# A nanobody against a Fibrobacter proteic killer suppression protein

The target was a proteic killer suppression protein from Fibrobacter, possibly a single domain of it. The binder was a 117-residue nanobody (VHH).

Target sequence: MHILFEDKKLKKCATDKTYALKTLGQRRAQRYVDRLAQISDAANFESLRGLPGHYHDLVGNRAGQWACDLDQPYRLIFKSTNEGPIAQIVWANERIAKMLEIVDYHG

Starting nanobody: QLQLVESGGGLVQAGGSLRLSCTASGSVSLMGWFRQGPGKEREFVAYITWLGGSAYYADSVKGRFTISRDNAKNTLYLQMNSLKSEDTAVYYCAALNFRGGLLGRVWGKGTRVTVSS

Modelled complex:
């Protein structure tokens, strides 16, 4: 699957080691790159559910978005490029991931 | 443009060893090895992050192959021990990098490994 970036910092963290270490710290930068490799190797969004990292689609205000775990308590938030109604999305057909943000999740 | 150049392939008898090298034209955060056997699809072998402490292997090579990198030389290595005929393939160096605004795999030209019985 190919990867796009909404956030310029996340984009730079993907290939700039010094910037990623400075911005995210060692553990988070390592996990972030591991997740990018998993997403890049996955055939589609549905196949992510079977991978380590607790990949799942979100609900409520984030409906249509997906999350996976980084280092505790951080999660990577991303979405597909499908702009259609969320209820009509077939995740097995979604093949481009757009990285949105890293969030600090305390729950 | 990021360029990856592999070397070290050759003919080796089963049970033997080879060491592959891949030199990158620039610094990258993730590098790895893939292989494609005759009539088969390209498959994952191993990858390593820039810190050198996090290496990942396909089950078929775990315990026999060792990936490493020298960040000062932008060089990736694959030490292949206890080689089997099933390891016969073209081995490709790969990295994650941008092409046309999309992050994806950038590939080297490959180096051929032949394991004779």
């Amino acid at each position: 699957m190919h990867i796009l970036f909404e956030d310029k910092k996340l984009k730079k963290c993907a290939t700039d080691k010094t910037y990623a270490l400075k911005t995210l710290g060692q553990r988070r930068a390592q996990r972030y790159v591991d997740r990018l490799a998993q997403i890049s190797d996955a055939a589609n969004f549905e196949s992510l559910r079977g991978l380590p990292g607790h990949y799942h689609d979100l609900v409520g205000n984030r409906a249509g978005q997906w999350a996976c775990d980084l280092d505790q308590p951080y999660r990577l938030i991303f979405k597909s490029t499908n702009e259609g109604p969320i209820a009509q999305i077939v995740w097995a057909n979604e093949r481009i991931a757009k990285m949105l943000e890293i969030v600090d999740y305390h729950g | 443009q990021l360029q990856l150049v592999e070397s070290g392939g050759g003919l080796v008898q089963a049970g033997g060893s080879l060491r592959l090298s891949c030199t990158a034209s620039g610094s990258v955060s993730l590098m790895g090895w893939f292989r494609q056997g005759p009539g088969k699809e390209r498959e994952f072998v191993a990858y390593i992050t820039w810190l050198g402490g996090s290496a990942y292997y396909a089950d078929s090579v775990k315990g026999r192959f060792t990936i490493s990198r020298d960040n000062a030389k932008n060089t990736l290595y694959l030490q292949m021990n206890s080689l089997k005929s099933e390891d016969t393939a073209v081995y490709y160096c790969a990295a994650l990098n941008f092409r046309g605004g999309l992050l994806g795999r950038v590939w080297g030209k490959g180096t051929r490994v032949t394991v004779s019985s």

The site comprised the target's N-terminal strand (H2 to F5), a mostly helical stretch from K11 to L21, and a helical face from Q26 to D41. Numbering is sequential along each chain and follows no antibody scheme. Residues belong to the binder unless marked as the target's.

Every structure and binding outcome here was computed, and none was measured. In each round, a script mutated the best design so far, called the parent.

## The strand and the neighboring helices

In round 1, the binder carrying S29D/L51Y/L102I was predicted to bind less well than the parent. S29 had hydrogen-bonded to the backbone of target A14, L51 had grazed target Q26 and Q30, and L102 had rested against target H2 and L4. The variant could not be placed reliably. Aspartate may have been a poor partner for that backbone, but the three effects could not be separated.

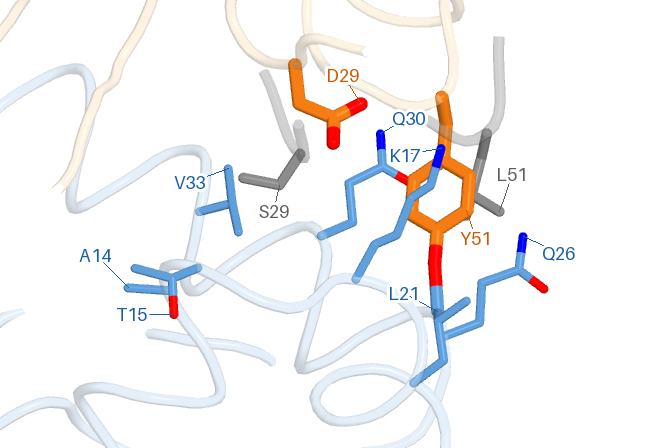
L51Y and S29D near target A14, Q26 and Q30, with old side chains in gray, new ones in orange and target residues in blue. Only one of the repeated predictions is pictured each time, with dashes for its possible hydrogen bonds; the text counts only contacts that most of the models share.

Round 2 tried S54L/L103T on the target: a probable impairment of predicted binding. S54 had only brushed target Q30, whereas L103 had made a backbone-to-backbone hydrogen bond with target I3 and packed against target I3 and F5. No dependable pose emerged. Threonine, shorter and more polar than leucine, may have covered this hydrophobic strand poorly.

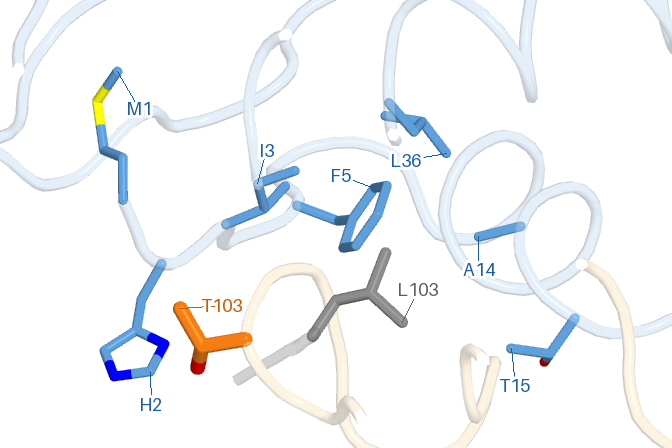
L103T, laid onto the parent's pose, beside target I3, F5 and L36.

In round 3, the W50D/F98Q/R105L variant's computed affinity fell far below the parent's. W50 had lain against target K17 and V33, F98 had contacted target F5, K11 and T15, and R105 had formed a salt bridge with target D41. The variant's placement was uncertain. Losing two aromatic surfaces and a charge pair together plausibly removed too much support.

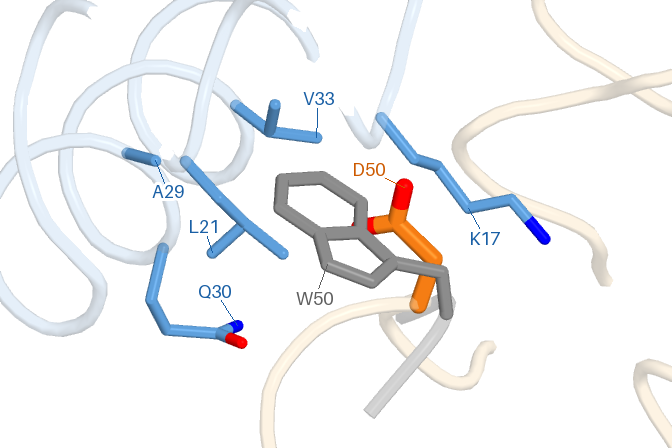
W50D, laid onto the parent's pose, near target K17, L21 and V33.

The round 4 binder, carrying F98A/L103M, was predicted to underperform the parent. Both original side chains had met target F5, suggesting a shared hydrophobic cluster. Removing the ring and making its neighbor more flexible may have loosened that cluster, though there was no trustworthy pose to confirm it. The starting design remained the parent.

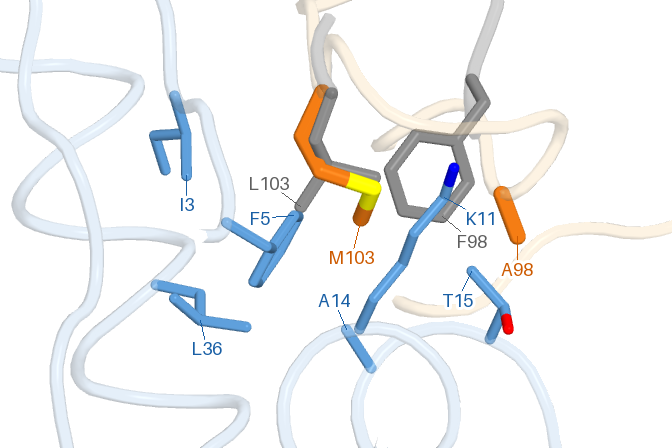
F98A and L103M among target I3, F5, K11 and T15.

Round 5 tried L30A/L102I: a probable improvement in predicted binding. L30 had packed against target V33 and A37, while the smaller A30 only skimmed target V33. I102 kept the contacts with target H2 and L4, and Y47 newly reached target A37. Trimming position 30 may have let the helix settle differently, although neither mutation was tested alone. Both were carried forward.

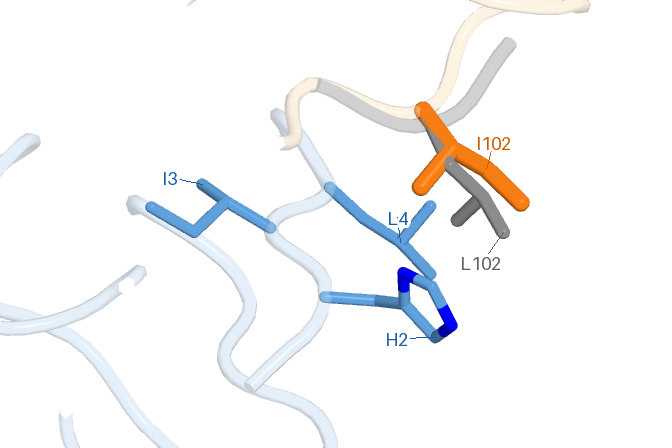
L102I alongside target H2, I3 and L4.

## The surface around target T15, K17 and Q30

In round 6, the S54N/F98V variant's modelled affinity declined relative to the parent. N54 gained packing and a hydrogen bond with target Q30, which serine had hardly reached. However, F98 had contacted target F5, K11, A14 and T15, and V98 retained only target T15. W50 also lost target V33. The new polar contact apparently could not make up for the lost packing.

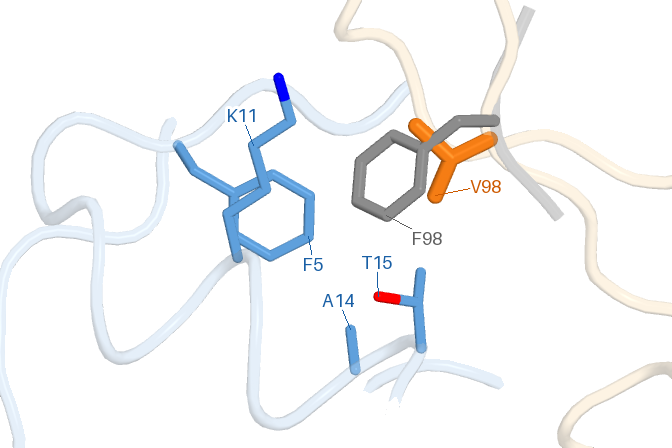
F98V facing target F5, K11, A14 and T15.

The binder carrying L51K/G104N, in round 7, was predicted to bind far less well than the parent. L51 had by now nestled among target K17, L21, A29 and Q30, while G104 lay at the edge of target S40. The variant had no reliable pose. A lysine in this partly hydrophobic patch, close to the positive charge of target K17, was a plausible cause, as was the loss of glycine's backbone freedom.

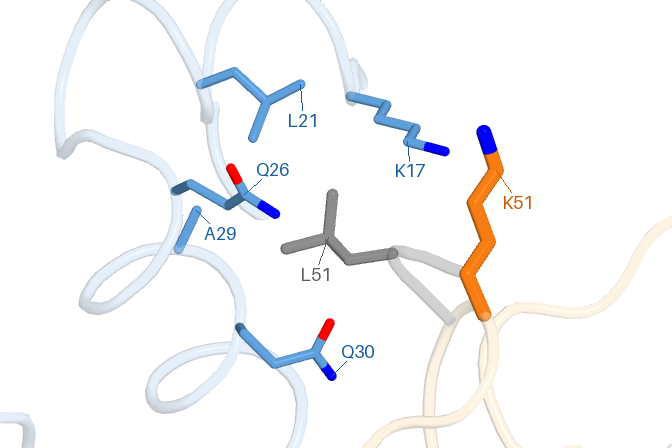
L51K among target K17, L21, A29 and Q30.

Round 8 tried W50E/F98W/R105Y: a probable large impairment of predicted binding. W50 had packed against target K17, A20 and V33, F98 had occupied the patch beside target F5, and R105 had paired with target D41. The new contacts could not be established. Tryptophan kept position 98 aromatic, but its fit could not be judged apart from the loss of the ring at 50 and the charge at 105.

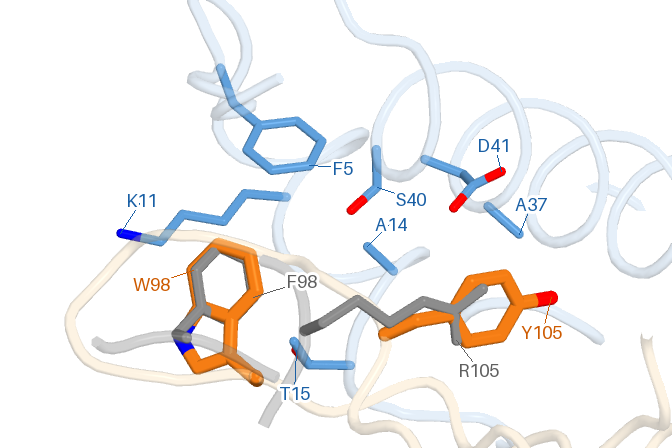
F98W and R105Y with target F5, K11, T15 and D41.

In round 9, the L51F/G53I variant's computed affinity improved greatly over the parent. F51 kept leucine's contacts with target K17, L21, A29 and Q30 and added target V33. I53 packed against target Q26 and Q30, where glycine had scarcely touched the latter. W50 traded target V33 for T15, and S29 lost its hydrogen bond to target A14. The two larger nonpolar side chains probably covered the helical surface more fully, and both entered the parent.

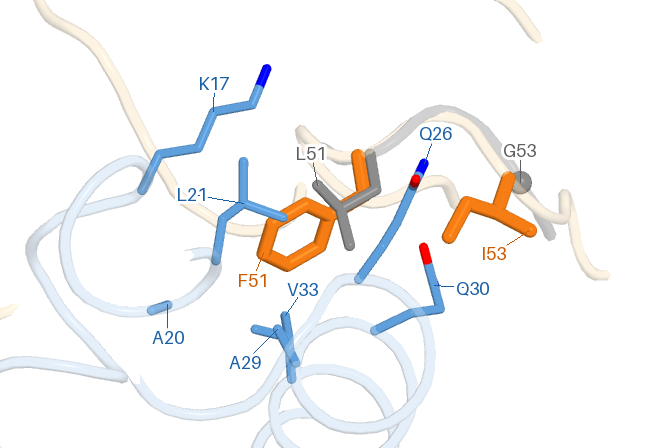
L51F and G53I against target K17, L21, Q26, Q30 and V33.

The round 10 binder, carrying T49N/W50S/L103I, was predicted to fall far short of the parent. T49 had hydrogen-bonded to target Q30. W50 had spread over target T15, D16 and K17, with a backbone hydrogen bond to the last, and L103 had contacted target I3, F5 and L36. No convincing pose was found. Serine seemed too small to replace tryptophan, though the other mutations may also have contributed.

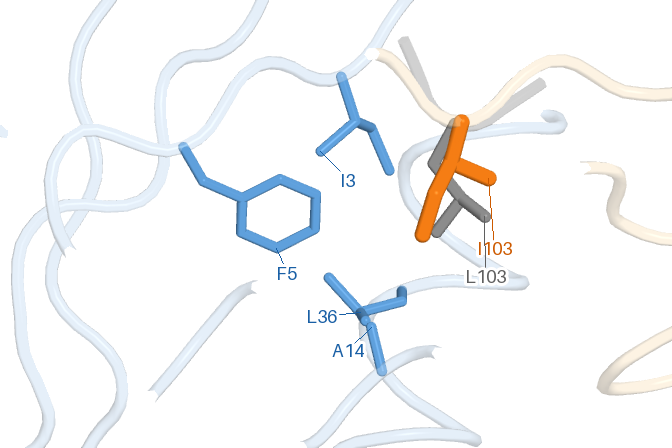
L103I beside target I3, F5, A14 and L36.

## The Q26 to D41 face of the target and its flanks

Round 11 tried S29G/I53V/L96Y: a probable severe loss of predicted binding. S29 had made only glancing contacts, I53 had leaned on target Q26 and Q30, and L96 had sat against target L36 and A37. Tyrosine may have crowded the helix while valine covered less of it, but without a dependable pose this remained conjecture.

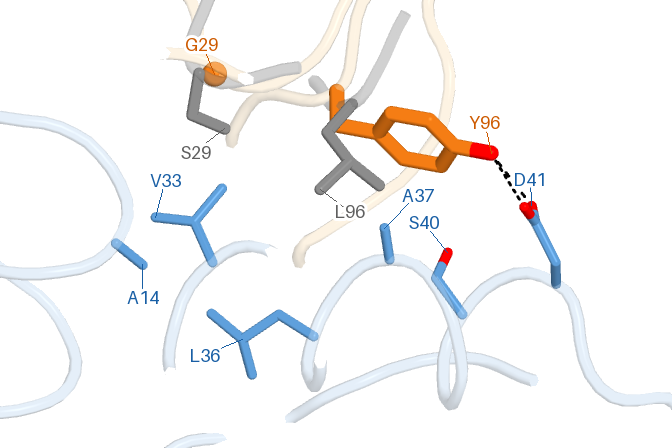
L96Y and S29G near target A14, V33, L36 and A37.

In round 12, the Y47N/I53Y variant's modelled affinity was on par with the parent's. Y47 had hydrogen-bonded to target D34 and packed against target A37, whereas N47 merely grazed the latter. Y53 met target Q26 and Q30, as isoleucine had. Either both positions were tolerant or the effects cancelled. The parent was kept.

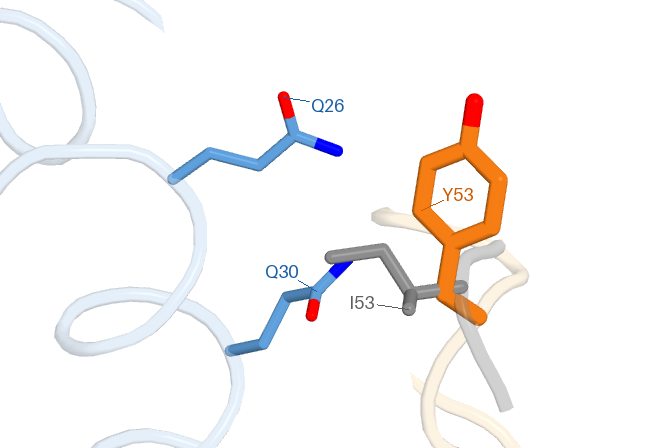
I53Y next to target Q26 and Q30.

In round 13, the binder carrying T49S alone was predicted to outperform the parent. S49 kept the hydrogen bond and packing with target Q30 but no longer met target V33. Elsewhere, S27 and S29 gained hydrogen bonds to the backbone of target T15 and A14, respectively, and W50 reached target A20. Y47 lost target A37, and Y56 lost its hydrogen bond and packing with target D34. Removing a methyl group seemed to let the binder shift toward the stretch around target A14. T49S was carried forward.

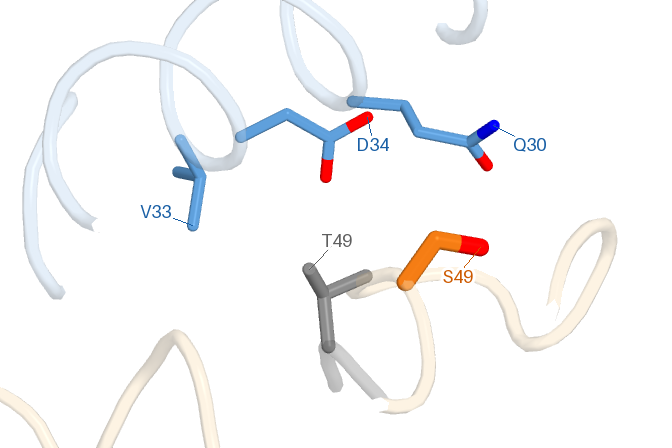
T49S beside target Q30, V33 and D34.

Round 14 tried F98L: a probable impairment of predicted binding. L98 still contacted target F5, K11 and T15 but missed target A14. L103 also lost target A14, and S27 lost its hydrogen bond to target T15. This single mutation suggested that hydrophobicity was not enough at position 98, and that the broad, flat ring filled the patch better.

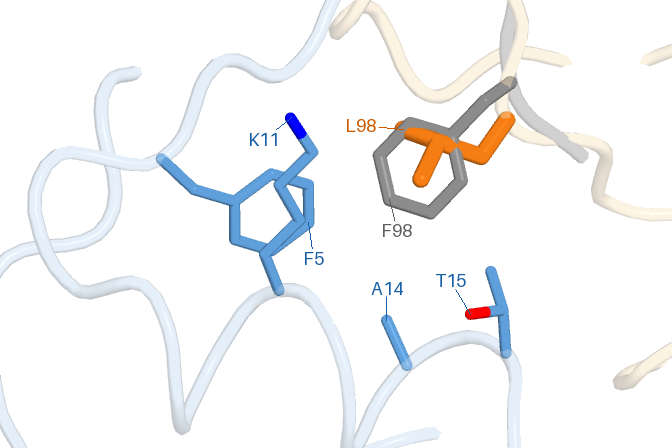
F98L among target F5, K11, A14 and T15.

In round 15, the S49Y/F51T variant's computed affinity declined sharply from the parent's. S49 had hydrogen-bonded to target Q30, and F51 had contacted target K17, L21, Q26, A29 and Q30. The variant could not be positioned with confidence. The pair probably reversed a useful arrangement, adding bulk where a small residue had fitted and removing it where a ring had packed.

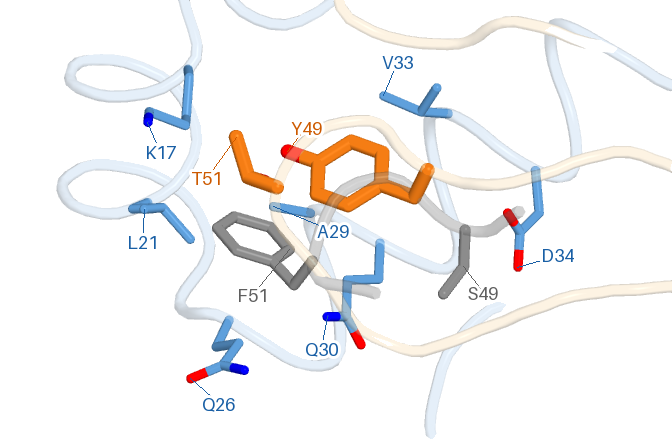
S49Y and F51T near target K17, L21, Q30 and V33.

The round 16 binder, carrying S29P/S54N/G104S, was predicted to bind better than the parent. P29 gave up serine's hydrogen bond to target A14 and only brushed target A14 and V33. N54 stayed on the fringe of target Q30. S104 packed against target H2, whereas glycine had just skirted target S40.

Elsewhere, Y47 regained target A37, W50 gained target A14, and Y56 again hydrogen-bonded to target D34. The S27 hydrogen bond to target T15 disappeared, as did the packing of S49 against target Q30 and of W50 against target A20. Proline may have stiffened its loop, but these mixed changes did not single out a cause. All three mutations were carried forward.

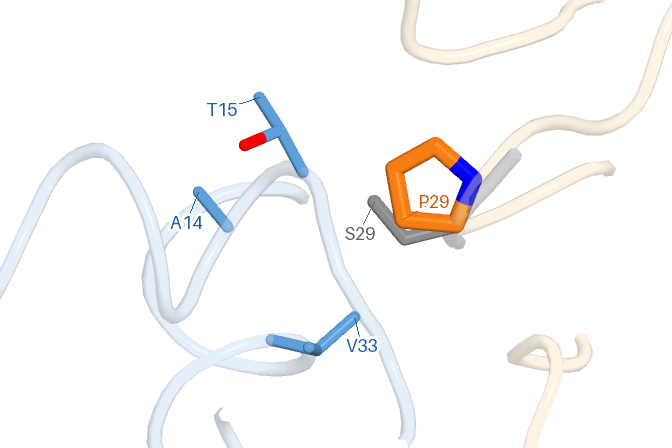
S29P beside target A14, T15 and V33.

Round 17 tried W50L/R105N: a probable large impairment of predicted binding. L50 kept the backbone hydrogen bond to target K17 but lost tryptophan's packing along target A14 to K17. N105 kept a hydrogen bond to target S40 but could not form the salt bridge with target D41. F51 exchanged target A29 for V33. The surviving hydrogen bonds appeared insufficient without the ring and the charge, whose separate costs remained unknown.

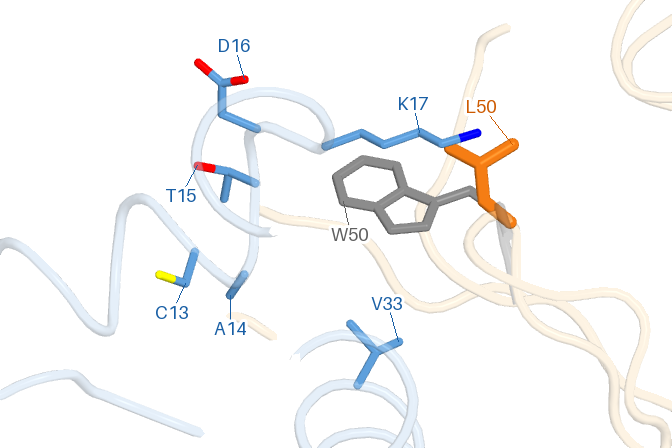
W50L against target A14, T15, D16 and K17.

## The interface as a whole

The best design came from round 16 and differed from the start by S29P/L30A/T49S/L51F/G53I/S54N/L102I/G104S. It was predicted to bind far better than the starting nanobody, and its interface was modelled with confidence.

Final nanobody: QLQLVESGGGLVQAGGSLRLSCTASGSVPAMGWFRQGPGKEREFVAYISWFGINAYYADSVKGRFTISRDNAKNTLYLQMNSLKSEDTAVYYCAALNFRGGILSRVWGKGTRVTVSS

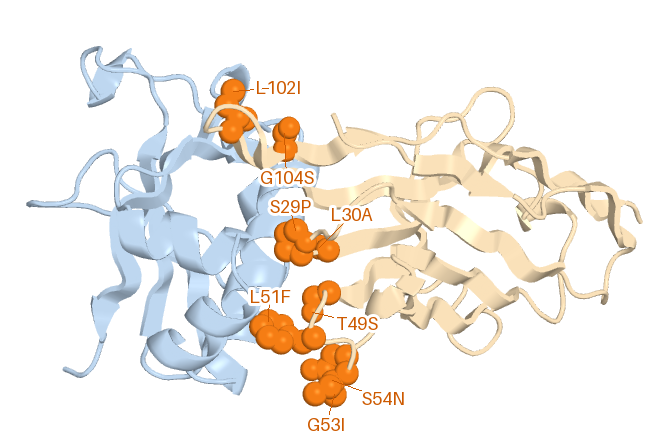
The whole final complex, with the target in pale blue, the binder in pale orange and the side chains that differ from the start as orange spheres.

Along the target's strand, the predictions favored hydrophobic packing around a backbone hydrogen bond. I102 lay against target H2 and L4, and L103 paired with target I3 while contacting target F5 and L36. L96 also met target L36. The clearest preference was for phenylalanine at 98, against target F5, K11 and T15, where even leucine fell short.

Across the helices, the predictions favored tryptophan at 50 over target A14 to K17, with large nonpolar side chains at 51 and 53 near target L21, Q26 and Q30. Small residues suited the nearby positions: serine at 49 and, less certainly, alanine at 30. R105 supplied a positive charge for target D41. Y47 and Y56 hydrogen-bonded to target D34, although Y47 appeared replaceable.

The predictions disfavored variants with smaller or acidic residues at 50, lysine or threonine at 51, tyrosine at 49 or 96, a replacement for leucine at 103, or a neutral residue at 105. Those mutations all came in combinations, so each is a caution and not an isolated effect. Overall, the models favored keeping the aromatic contacts, strand pairing and salt bridge while adjusting the size of the side chains around them.